# An antibody Fv against a Microviridae nonstructural protein

The target is a nonstructural protein from Microviridae sp., or possibly one domain of it. The site spans a helix, a neighbouring strand, and the short helix and tail that follow that strand. All structures and binding outcomes described here are computed, and none comes from an assay.

Target sequence: MQKVICSVRDITANVYSNPFTSQNVQTAMRDFAHACRDEASQLFKNPEDFQLFQLGTFDDDLGVIVGSEPKLVANATQFSLSKGE

Starting Fv: VH: DVQLQESGPSLVKPSQTLSLTCSVTGDSVDSMLWSWIRKFPGNRLEYMGYVAVEDYTHYNPSLKSRISITRDTSKNQYYLDLNSVTTEDTATYYCANLNNGYWGQGTLVTVSA VL: DIVLTQSPATLSVTPGNSVSLSCRASQSVGINLHWYQQKSHESPRLLIKYATTRDSGIPSRFRGRGRGTRFRLSINSVETEDFGMYFCQQDYTPNTTFGGGTKLEIK

Modelled complex:
Amino acid sequence: MQKVICSVRDITANVYSNPFTSQNVQTAMRDFAHACRDEASQLFKNPEDFQLFQLGTFDDDLGVIVGSEPKLVANATQFSLSKGE
Amino acid sequence: DVQLQESGPSLVKPSQTLSLTCSVTGDSVDSMLWSWIRKFPGNRLEYMGYVAVEDYTHYNPSLKSRISITRDTSKNQYYLDLNSVTTEDTATYYCANLNNGYWGQGTLVTVSA
Amino acid sequence: DIVLTQSPATLSVTPGNSVSLSCRASQSVGINLHWYQQKSHESPRLLIKYATTRDSGIPSRFRGRGRGTRFRLSINSVETEDFGMYFCQQDYTPNTTFGGGTKLEIK
């Protein structure tokens, strides 16, 4: 089964977080969105600084990682609460 | 390669609902944020809204009472419904993934009696 | 909403000359400001993302500058294929907005 490899980029620090795997991009995006609404997280406090990227895939049957150009999945500001949500 | 293509009627009568489909190939409609944007006569662009995972949506506040954006993962499509249209809704409608700069070709929708 | 004001509305230039287009935001958008080109009967084409970064395949004659409320797009040595509309766009807030555009036309 292929999993996705993701990272959160901090624009201010100009660095990607340690990579992490998710079952699929939908799960990674859901978890990212929830973190953006968690008042304790830096994603909530400074959403303009953070982005979710997909970096590649991991096949857990073959033990193979396939990297790709970083693909922007979402900006944290896109999951920030606004009036009417 | 990610491709987006708009489809739907080119003519809609006032007070009706404008319904458009965006067909996505080369990526899953579940994997990103998918937007609708329109361009009015006179080259003014207006962001309308987006849909994302778990049906997270955001709508332009100016449209919020009239707009709905939904998706169908089995068809890899997402949709625009704009209620109660007037002639001021005449525009070219684009589906897009704004984060990565992917746009459909656009479809002109004219609202006329 | 964040209003993006582009100037000038129309810019006439002879090919080979350089131009600079302005986008002013009604409040700071940091670097969350992007530039698009749109030619007649075509879809918008992303040129510059995050104020200064060219998108893949964009010629180096396109350069973006700015931060906060003031942004510029420069085109060095304009080519005939560059004529068309140019829009700035911000995504600092969930309610994305576009500027009114600058038309670049042949002098």
């Amino acid at each position: 089964m292929q999993k996705v490899i993701c990272s959160v980029r901090d624009i201010t620090a100009n660095v990607y977080s340690n990579p992490f795997t998710s079952q699929n991009v939908q799960t990674a995006m859901r978890d990212f969105a929830h973190a953006c609404r968690d008042e304790a997280s830096q994603l909530f406090k400074n959403p303009e600084d953070f982005q979710l990227f997909q970096l590649g895939t991991f096949d857990d049957d073959l033990g193979v990682i396939v990297g790709s150009e970083p693909k922007l999945v979402a900006n944290a500001t896109q999951f920030s609460l606004s009036k009417g949500e | 390669d990610v491709q987006l293509q708009e489809s739907g009627p080119s003519l809609v009568k006032p007070s009706q609902t404008l319904s458009l489909t965006c067909s996505v190939t080369g990526d899953s409609v579940d994997s990103m944020l998918w937007s609708w944007i329109r361009k009015f006569p006179g080259n003014r662009l207006e962001y309308m809204g987006y849909v994302a995972v778990e049906d997270y949506t955001h709508y332009n506040p100016s449209l919020k009472s009239r707009i709905s954006i939904t998706r169908d993962t089995s068809k890899n499509q997402y949709y625009l419904d704009l209620n109660s249209v007037t002639t001021e809704d005449t525009a070219t409608y684009y589906c897009a993934n704004l984060n990565n700069g992917y746009w459909g070709q656009g479809t002109l929708v004219t609202v006329s009696a | 909403d964040i209003v993006l004001t582009q100037s000038p509305a129309t810019l006439s230039v002879t090919p080979g000359n350089s131009v600079s287009l302005s986008c002013r935001a009604s409040q700071s958008v940091g670097i969350n400001l992007h530039w698009y080109q749109q030619k007649s009967h075509e879809s918008p084409r992303l040129l510059i993302k995050y104020a200064t970064t060219r998108d893949s395949g964009i010629p180096s004659r396109f350069r973006g500058r700015g931060r906060g409320t003031r942004f510029r797009l420069s085109i060095n040595s304009v080519e005939t294929e560059d004529f068309g509309m140019y829009f700035c766009q911000q995504d600092y807030t969930p309610n994305t907005t576009f500027g009114g555009g600058t038309k670049l036309e042949i002098k």

Binder residues are marked HC (heavy chain) or LC (light chain) and numbered sequentially along each chain, while unmarked residues belong to the target. Each mutant is built on the working design, the best so far, and compared with it.

## The heavy-chain loops around Q78 and F79

The first mutant is HC Y56->F in CDR-H2, where the tyrosine rests against A33, R37 and F79. Here the mutation is predicted to keep binding steady, and it is not retained. Phenylalanine still meets R37 and F79, though no longer A33, which suggests that the ring matters more than its hydroxyl.

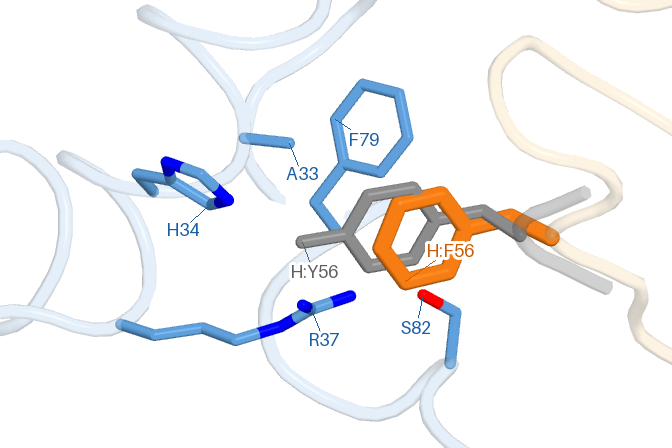
HC Y56->F near A33, R37 and F79, with the old side chain gray, the new one orange and target residues blue. Here and below, any dashes link polar atoms that lie close in one sampled model; the text counts only contacts that most of the models share.

HC Y56->N replaces the same ring, with its contacts to A33, R37 and F79, by a short amide. Should the binder carry it, predicted affinity will fall, so tyrosine stays. The mutant cannot be placed reliably on the target. Asparagine probably offers too little flat surface to cover F79 and the long side chain of R37.

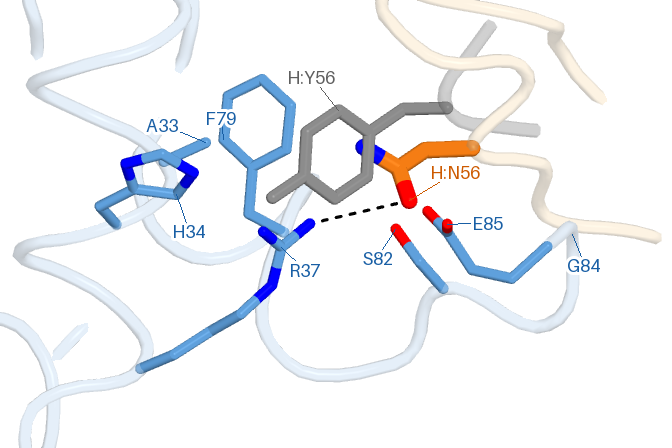
HC Y56->N with A33, H34, R37 and F79.

In CDR-H3, HC N99->D alters a residue that touches L72 and hydrogen-bonds to N75 and Q78. The mutation seems to diminish affinity in the model and is dropped. No dependable binding geometry emerges. Aspartate keeps the shape of asparagine but trades its hydrogen-bond donor for a charge, a likely mismatch with the target's neutral amides.

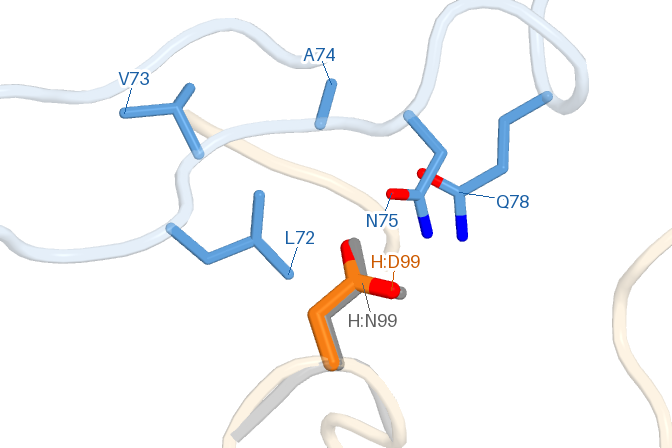
HC N99->D, laid onto the earlier design's pose, beside L72, N75 and Q78.

HC A52->K lengthens a CDR-H2 side chain whose methyl group lies against F79. Here the mutation sharply lowers predicted binding and is discarded. The arrangement of the complex becomes uncertain. A space that suits alanine plausibly has neither room for lysine nor a partner for its charge.

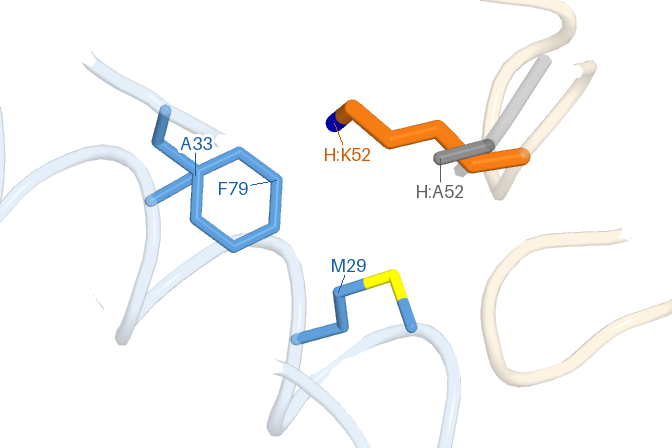
HC A52->K with M29, A33 and F79.

## The light chain opposite Q51

LC Y50->N shortens a CDR-L2 residue that hydrogen-bonds to Q51 and N75. With this mutation, the binder's computed affinity rises, and the mutant becomes the working design. Asparagine only grazes R9 and Q51, so its contacts do not explain the gain. One possibility is that the bulky ring costs more in fit than its hydrogen bonds repay.

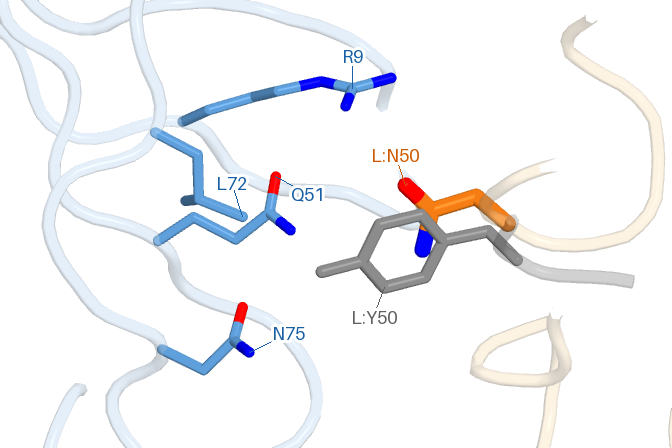
LC Y50->N with R9, Q51, L72 and N75.

## Heavy-chain contacts with the helix and strand

HC Y56->F is now tested on this new background, where tyrosine still touches A33, R37 and F79. It seems to leave modelled affinity intact, and the working design is unchanged. Phenylalanine again keeps R37 and F79, supporting the inference that the hydroxyl is dispensable.

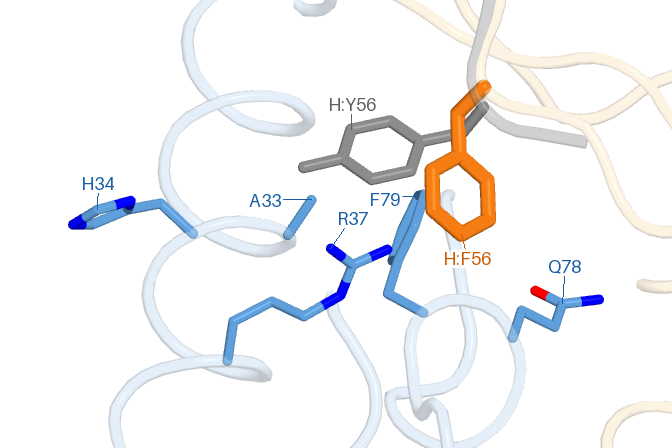
HC Y56->F with A33, R37, Q78 and F79.

HC N100->D changes a CDR-H3 residue that hydrogen-bonds to the backbone of L72. Here predicted binding drops steeply, and the mutation is set aside. The model finds no clear way to seat this mutant. If the bond requires a side-chain donor, aspartate cannot supply one, and its charge would be costly to bury against the strand.

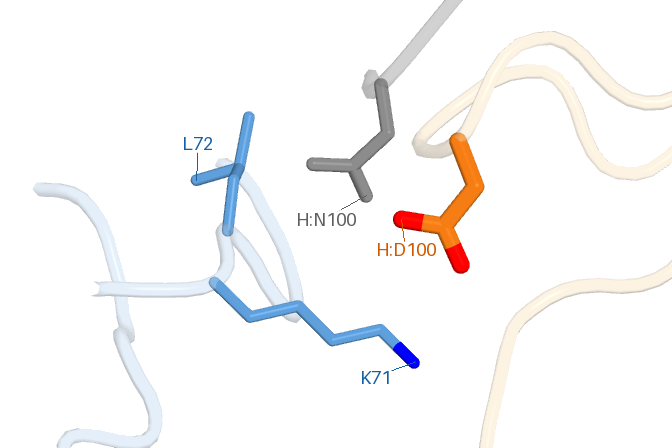
HC N100->D beside K71 and L72.

In CDR-H1, HC S31->Y enlarges a serine that sits against V25. Should the binder carry it, its expected affinity will fall, so serine is kept. The mutant's position on the target is unresolved. Although an aromatic ring can pair well with valine, this one may be too large for the gap beside the helix.

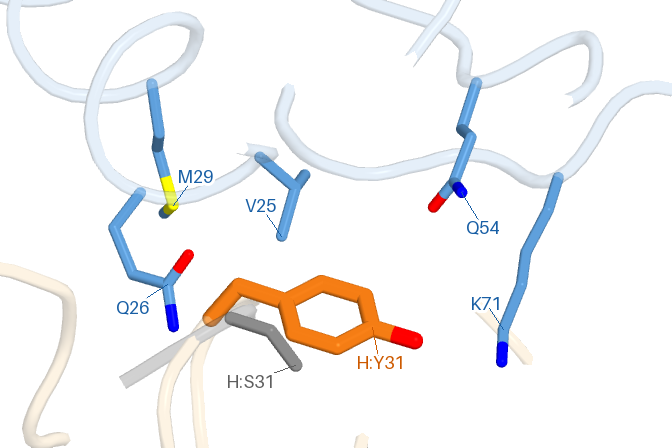
HC S31->Y with V25, Q26, M29 and K71.

HC N99->L puts a hydrocarbon in place of the amide that touches L72 and bonds to N75 and Q78. It seems to diminish computed affinity greatly and is not adopted. No trustworthy complex results. Leucine could in principle nestle against L72 but cannot satisfy the target's amides. Together with the aspartate result, this points to a need for neutral hydrogen bonding.

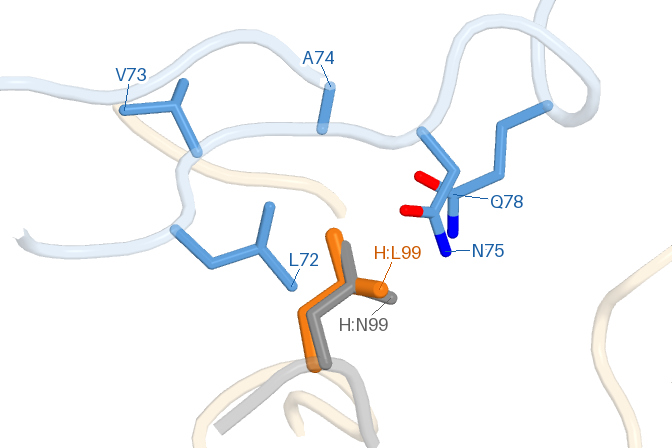
HC N99->L with L72, A74, N75 and Q78.

The next mutant combines HC E54->Q/HC Y56->W/HC N99->Y. The original residues provide, respectively, a salt bridge to R30, a ring against A33, R37 and F79, and hydrogen bonds to N75 and Q78. Here the combination lowers predicted binding by a wide margin, and none of it carries forward. Its contacts cannot be assigned with confidence. Loss of the HC N99 amide is a reasonable suspect, but the lost charge and larger ring may also contribute.

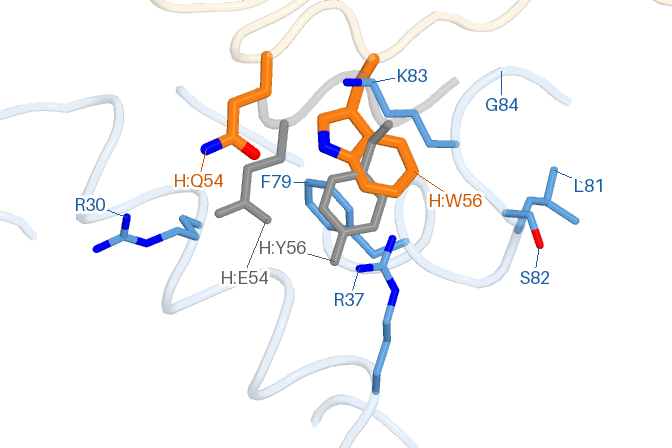
HC Y56->W and HC E54->Q with R30, R37 and F79.

HC S31->T/HC V53->I/HC N99->L adds a methyl group to each of the residues touching V25 and M29, and replaces the amide bonded to N75 and Q78. Should the binder carry all three, modelled affinity will fall a long way, so the working design stands. The binding mode is again ill defined. HC N99->L alone causes a large predicted loss, so little can be learned about the two conservative mutations.

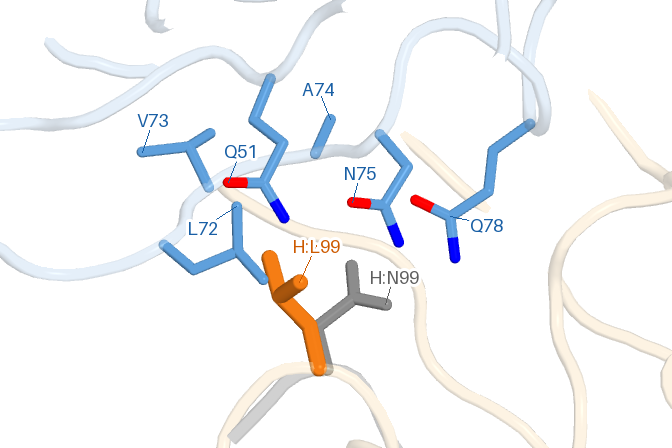
HC N99->L, laid onto the earlier design's pose, with L72, N75 and Q78.

## CDR-H1 beside K71 and Q26

HC D27->S removes the carboxylate that forms a salt bridge with K71. The mutation seems to leave predicted affinity intact and is not taken up. Serine makes no lasting contact with the target, so the bridge apparently adds little. This is common for exposed ion pairs, where water competes for both partners.

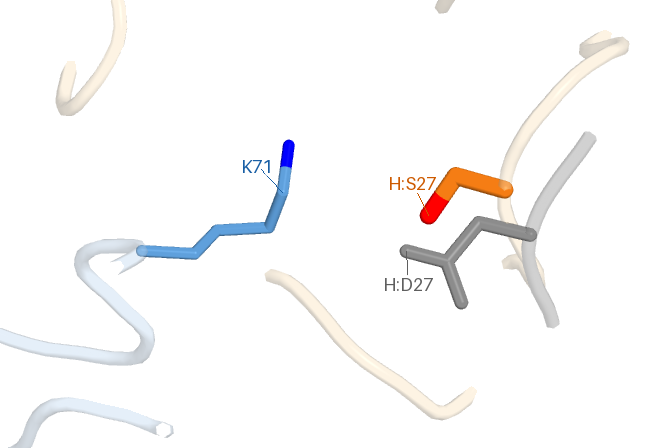
HC D27->S opposite K71.

HC D30->P replaces an aspartate lying against Q26. Here the mutation lowers computed binding, and aspartate remains. Proline has no persistent partner on the target. Besides giving up a polar side chain suited to glutamine, it restricts the backbone and may reshape the loop.

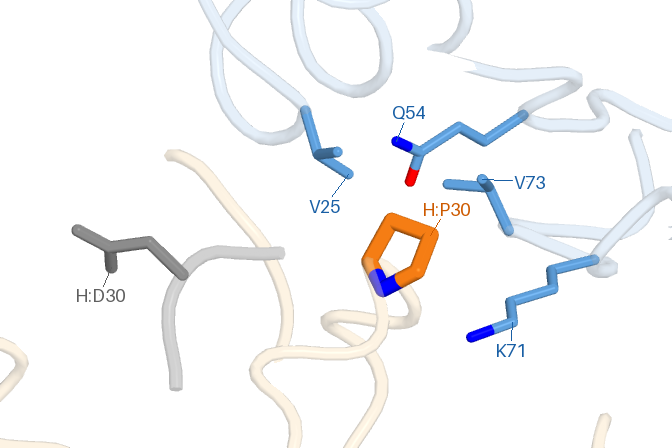
HC D30->P, with the old binder laid onto the new pose, near V25, Q54, K71 and V73.

## The helix face and its surroundings

HC E54->N/HC Y56->H/LC Y92->E alters the salt bridge to R30, the ring against A33, R37 and F79, and a CDR-L3 tyrosine touching E48. With this set, the binder's predicted affinity falls heavily, and the mutant is discarded. It has no well-defined placement. A glutamate facing E48 invites repulsion, and histidine offers F79 a smaller, more polar ring, but the effects cannot be separated.

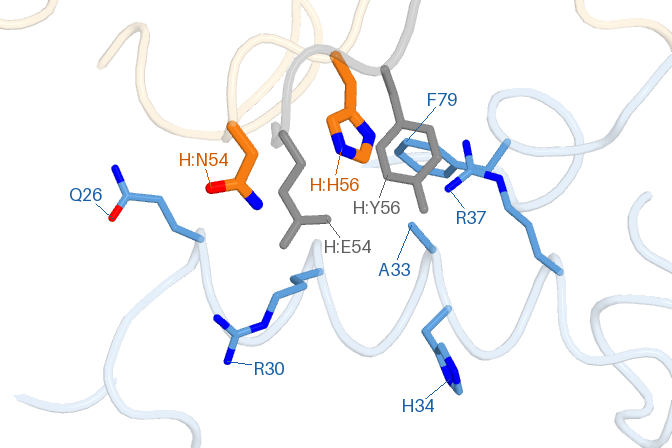
HC Y56->H and HC E54->N with R30, A33, R37 and F79.

HC D30->F/HC Y56->H/HC N99->Y changes the residue beside Q26, the ring over A33, R37 and F79, and the amide bonded to N75 and Q78. The trio seems to diminish affinity severely in the prediction and is left behind. The model cannot settle on a complex. This fits the other HC N99 replacements, although no single mutation can be blamed.

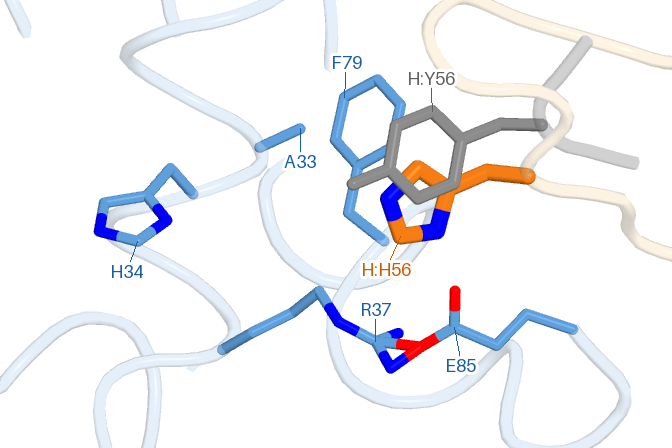
HC Y56->H with A33, H34, R37 and F79.

## The target's tail and the region around E48

In CDR-L3, LC P94->R replaces a proline that only brushes T77. Here the mutation raises predicted binding and joins the working design. Arginine lies along Q78, hydrogen-bonds to the backbone of S80 and forms a salt bridge with E85, while HC V53 picks up contact with Q26. The long, positive side chain probably helps by reaching polar partners in the tail that proline cannot.

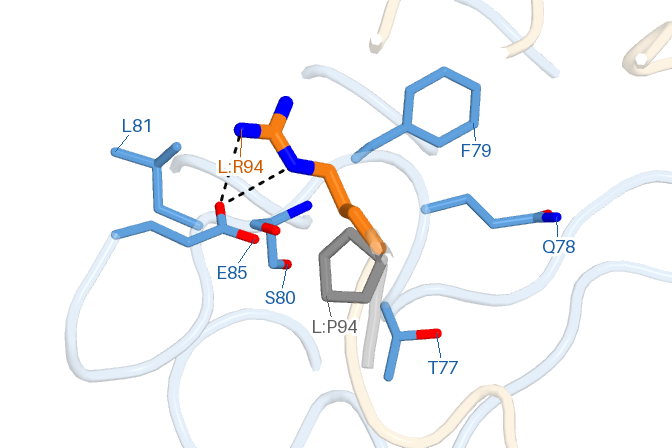
LC P94->R with T77, Q78, S80 and E85.

HC N100->H/LC I31->F/LC N32->K changes the residue bonded to the L72 backbone and two CDR-L1 residues, one touching I11 and the other bonded to the E48 backbone. Should the binder carry this set, its computed affinity will rise, and all three are kept. HC H100 preserves the backbone bond and adds side-chain contact with L72. LC F31 covers I11, and LC K32 lies against E48 while hydrogen-bonding to N75.

Elsewhere, HC V53 gains contact with R30 and HC Y56 with A33 and R37, while HC S31 leaves V25 and HC E54 loses R30, salt bridge included. Broader nonpolar contact and a positive charge near an acidic patch are plausible benefits, but the credit belongs to the set as a whole.

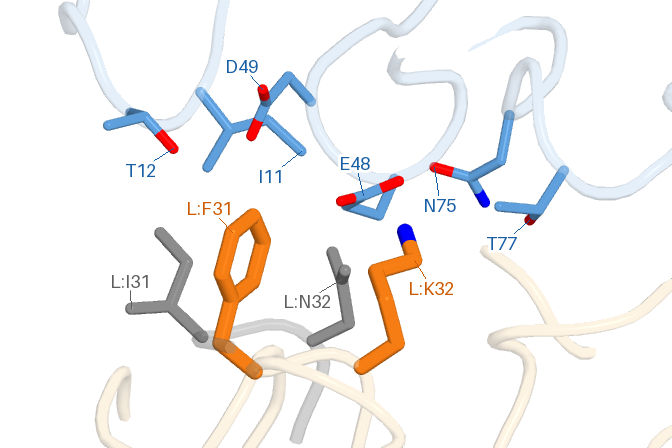
LC N32->K and LC I31->F with I11, E48, D49 and N75.

## The assembled interface

The best design overall carries HC N100->H/LC I31->F/LC N32->K/LC Y50->N/LC P94->R. It is predicted to bind far better than the starting Fv, with moderate confidence in the modelled interface.

Final Fv: VH: DVQLQESGPSLVKPSQTLSLTCSVTGDSVDSMLWSWIRKFPGNRLEYMGYVAVEDYTHYNPSLKSRISITRDTSKNQYYLDLNSVTTEDTATYYCANLNHGYWGQGTLVTVSA VL: DIVLTQSPATLSVTPGNSVSLSCRASQSVGFKLHWYQQKSHESPRLLIKNATTRDSGIPSRFRGRGRGTRFRLSINSVETEDFGMYFCQQDYTRNTTFGGGTKLEIK

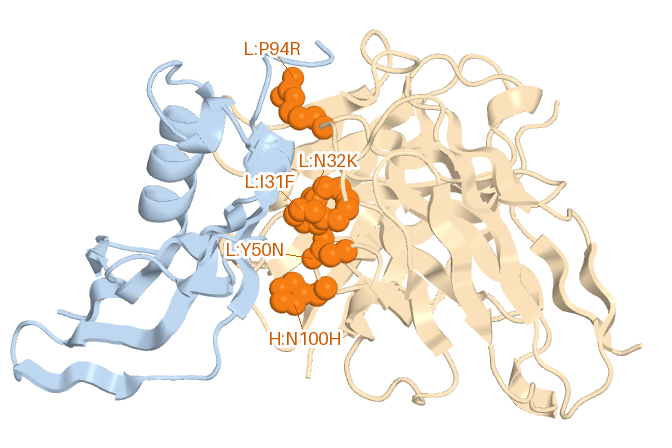
The whole final complex, with the target pale blue, the binder pale orange and side chains that differ from the start as orange spheres.

## What the target asks of a binder

The predictions favor a close nonpolar fit around F79, with a small residue at HC 52 and tyrosine or phenylalanine at HC 56. HC L33, HC Y50 and HC V53 complete the contact with the two helices, though none is tested alone. Along the strand, they favor asparagine at HC 99 for N75 and Q78, and a residue able to donate a hydrogen bond at HC 100 for the L72 backbone.

On the light chain, they favor asparagine over tyrosine at LC 50, and arginine at LC 94 to reach Q78 and E85, even though it ends up near the like charge of R37. Phenylalanine at LC 31 and lysine at LC 32 are supported only in combination with HC H100.

The predictions argue against aspartate at HC 99 or HC 100, leucine at HC 99, lysine at HC 52, asparagine at HC 56, tyrosine at HC 31 and proline at HC 30. The salt bridges to K71 and R30 appear less essential than the shape and hydrogen bonding around L72, N75, Q78 and F79.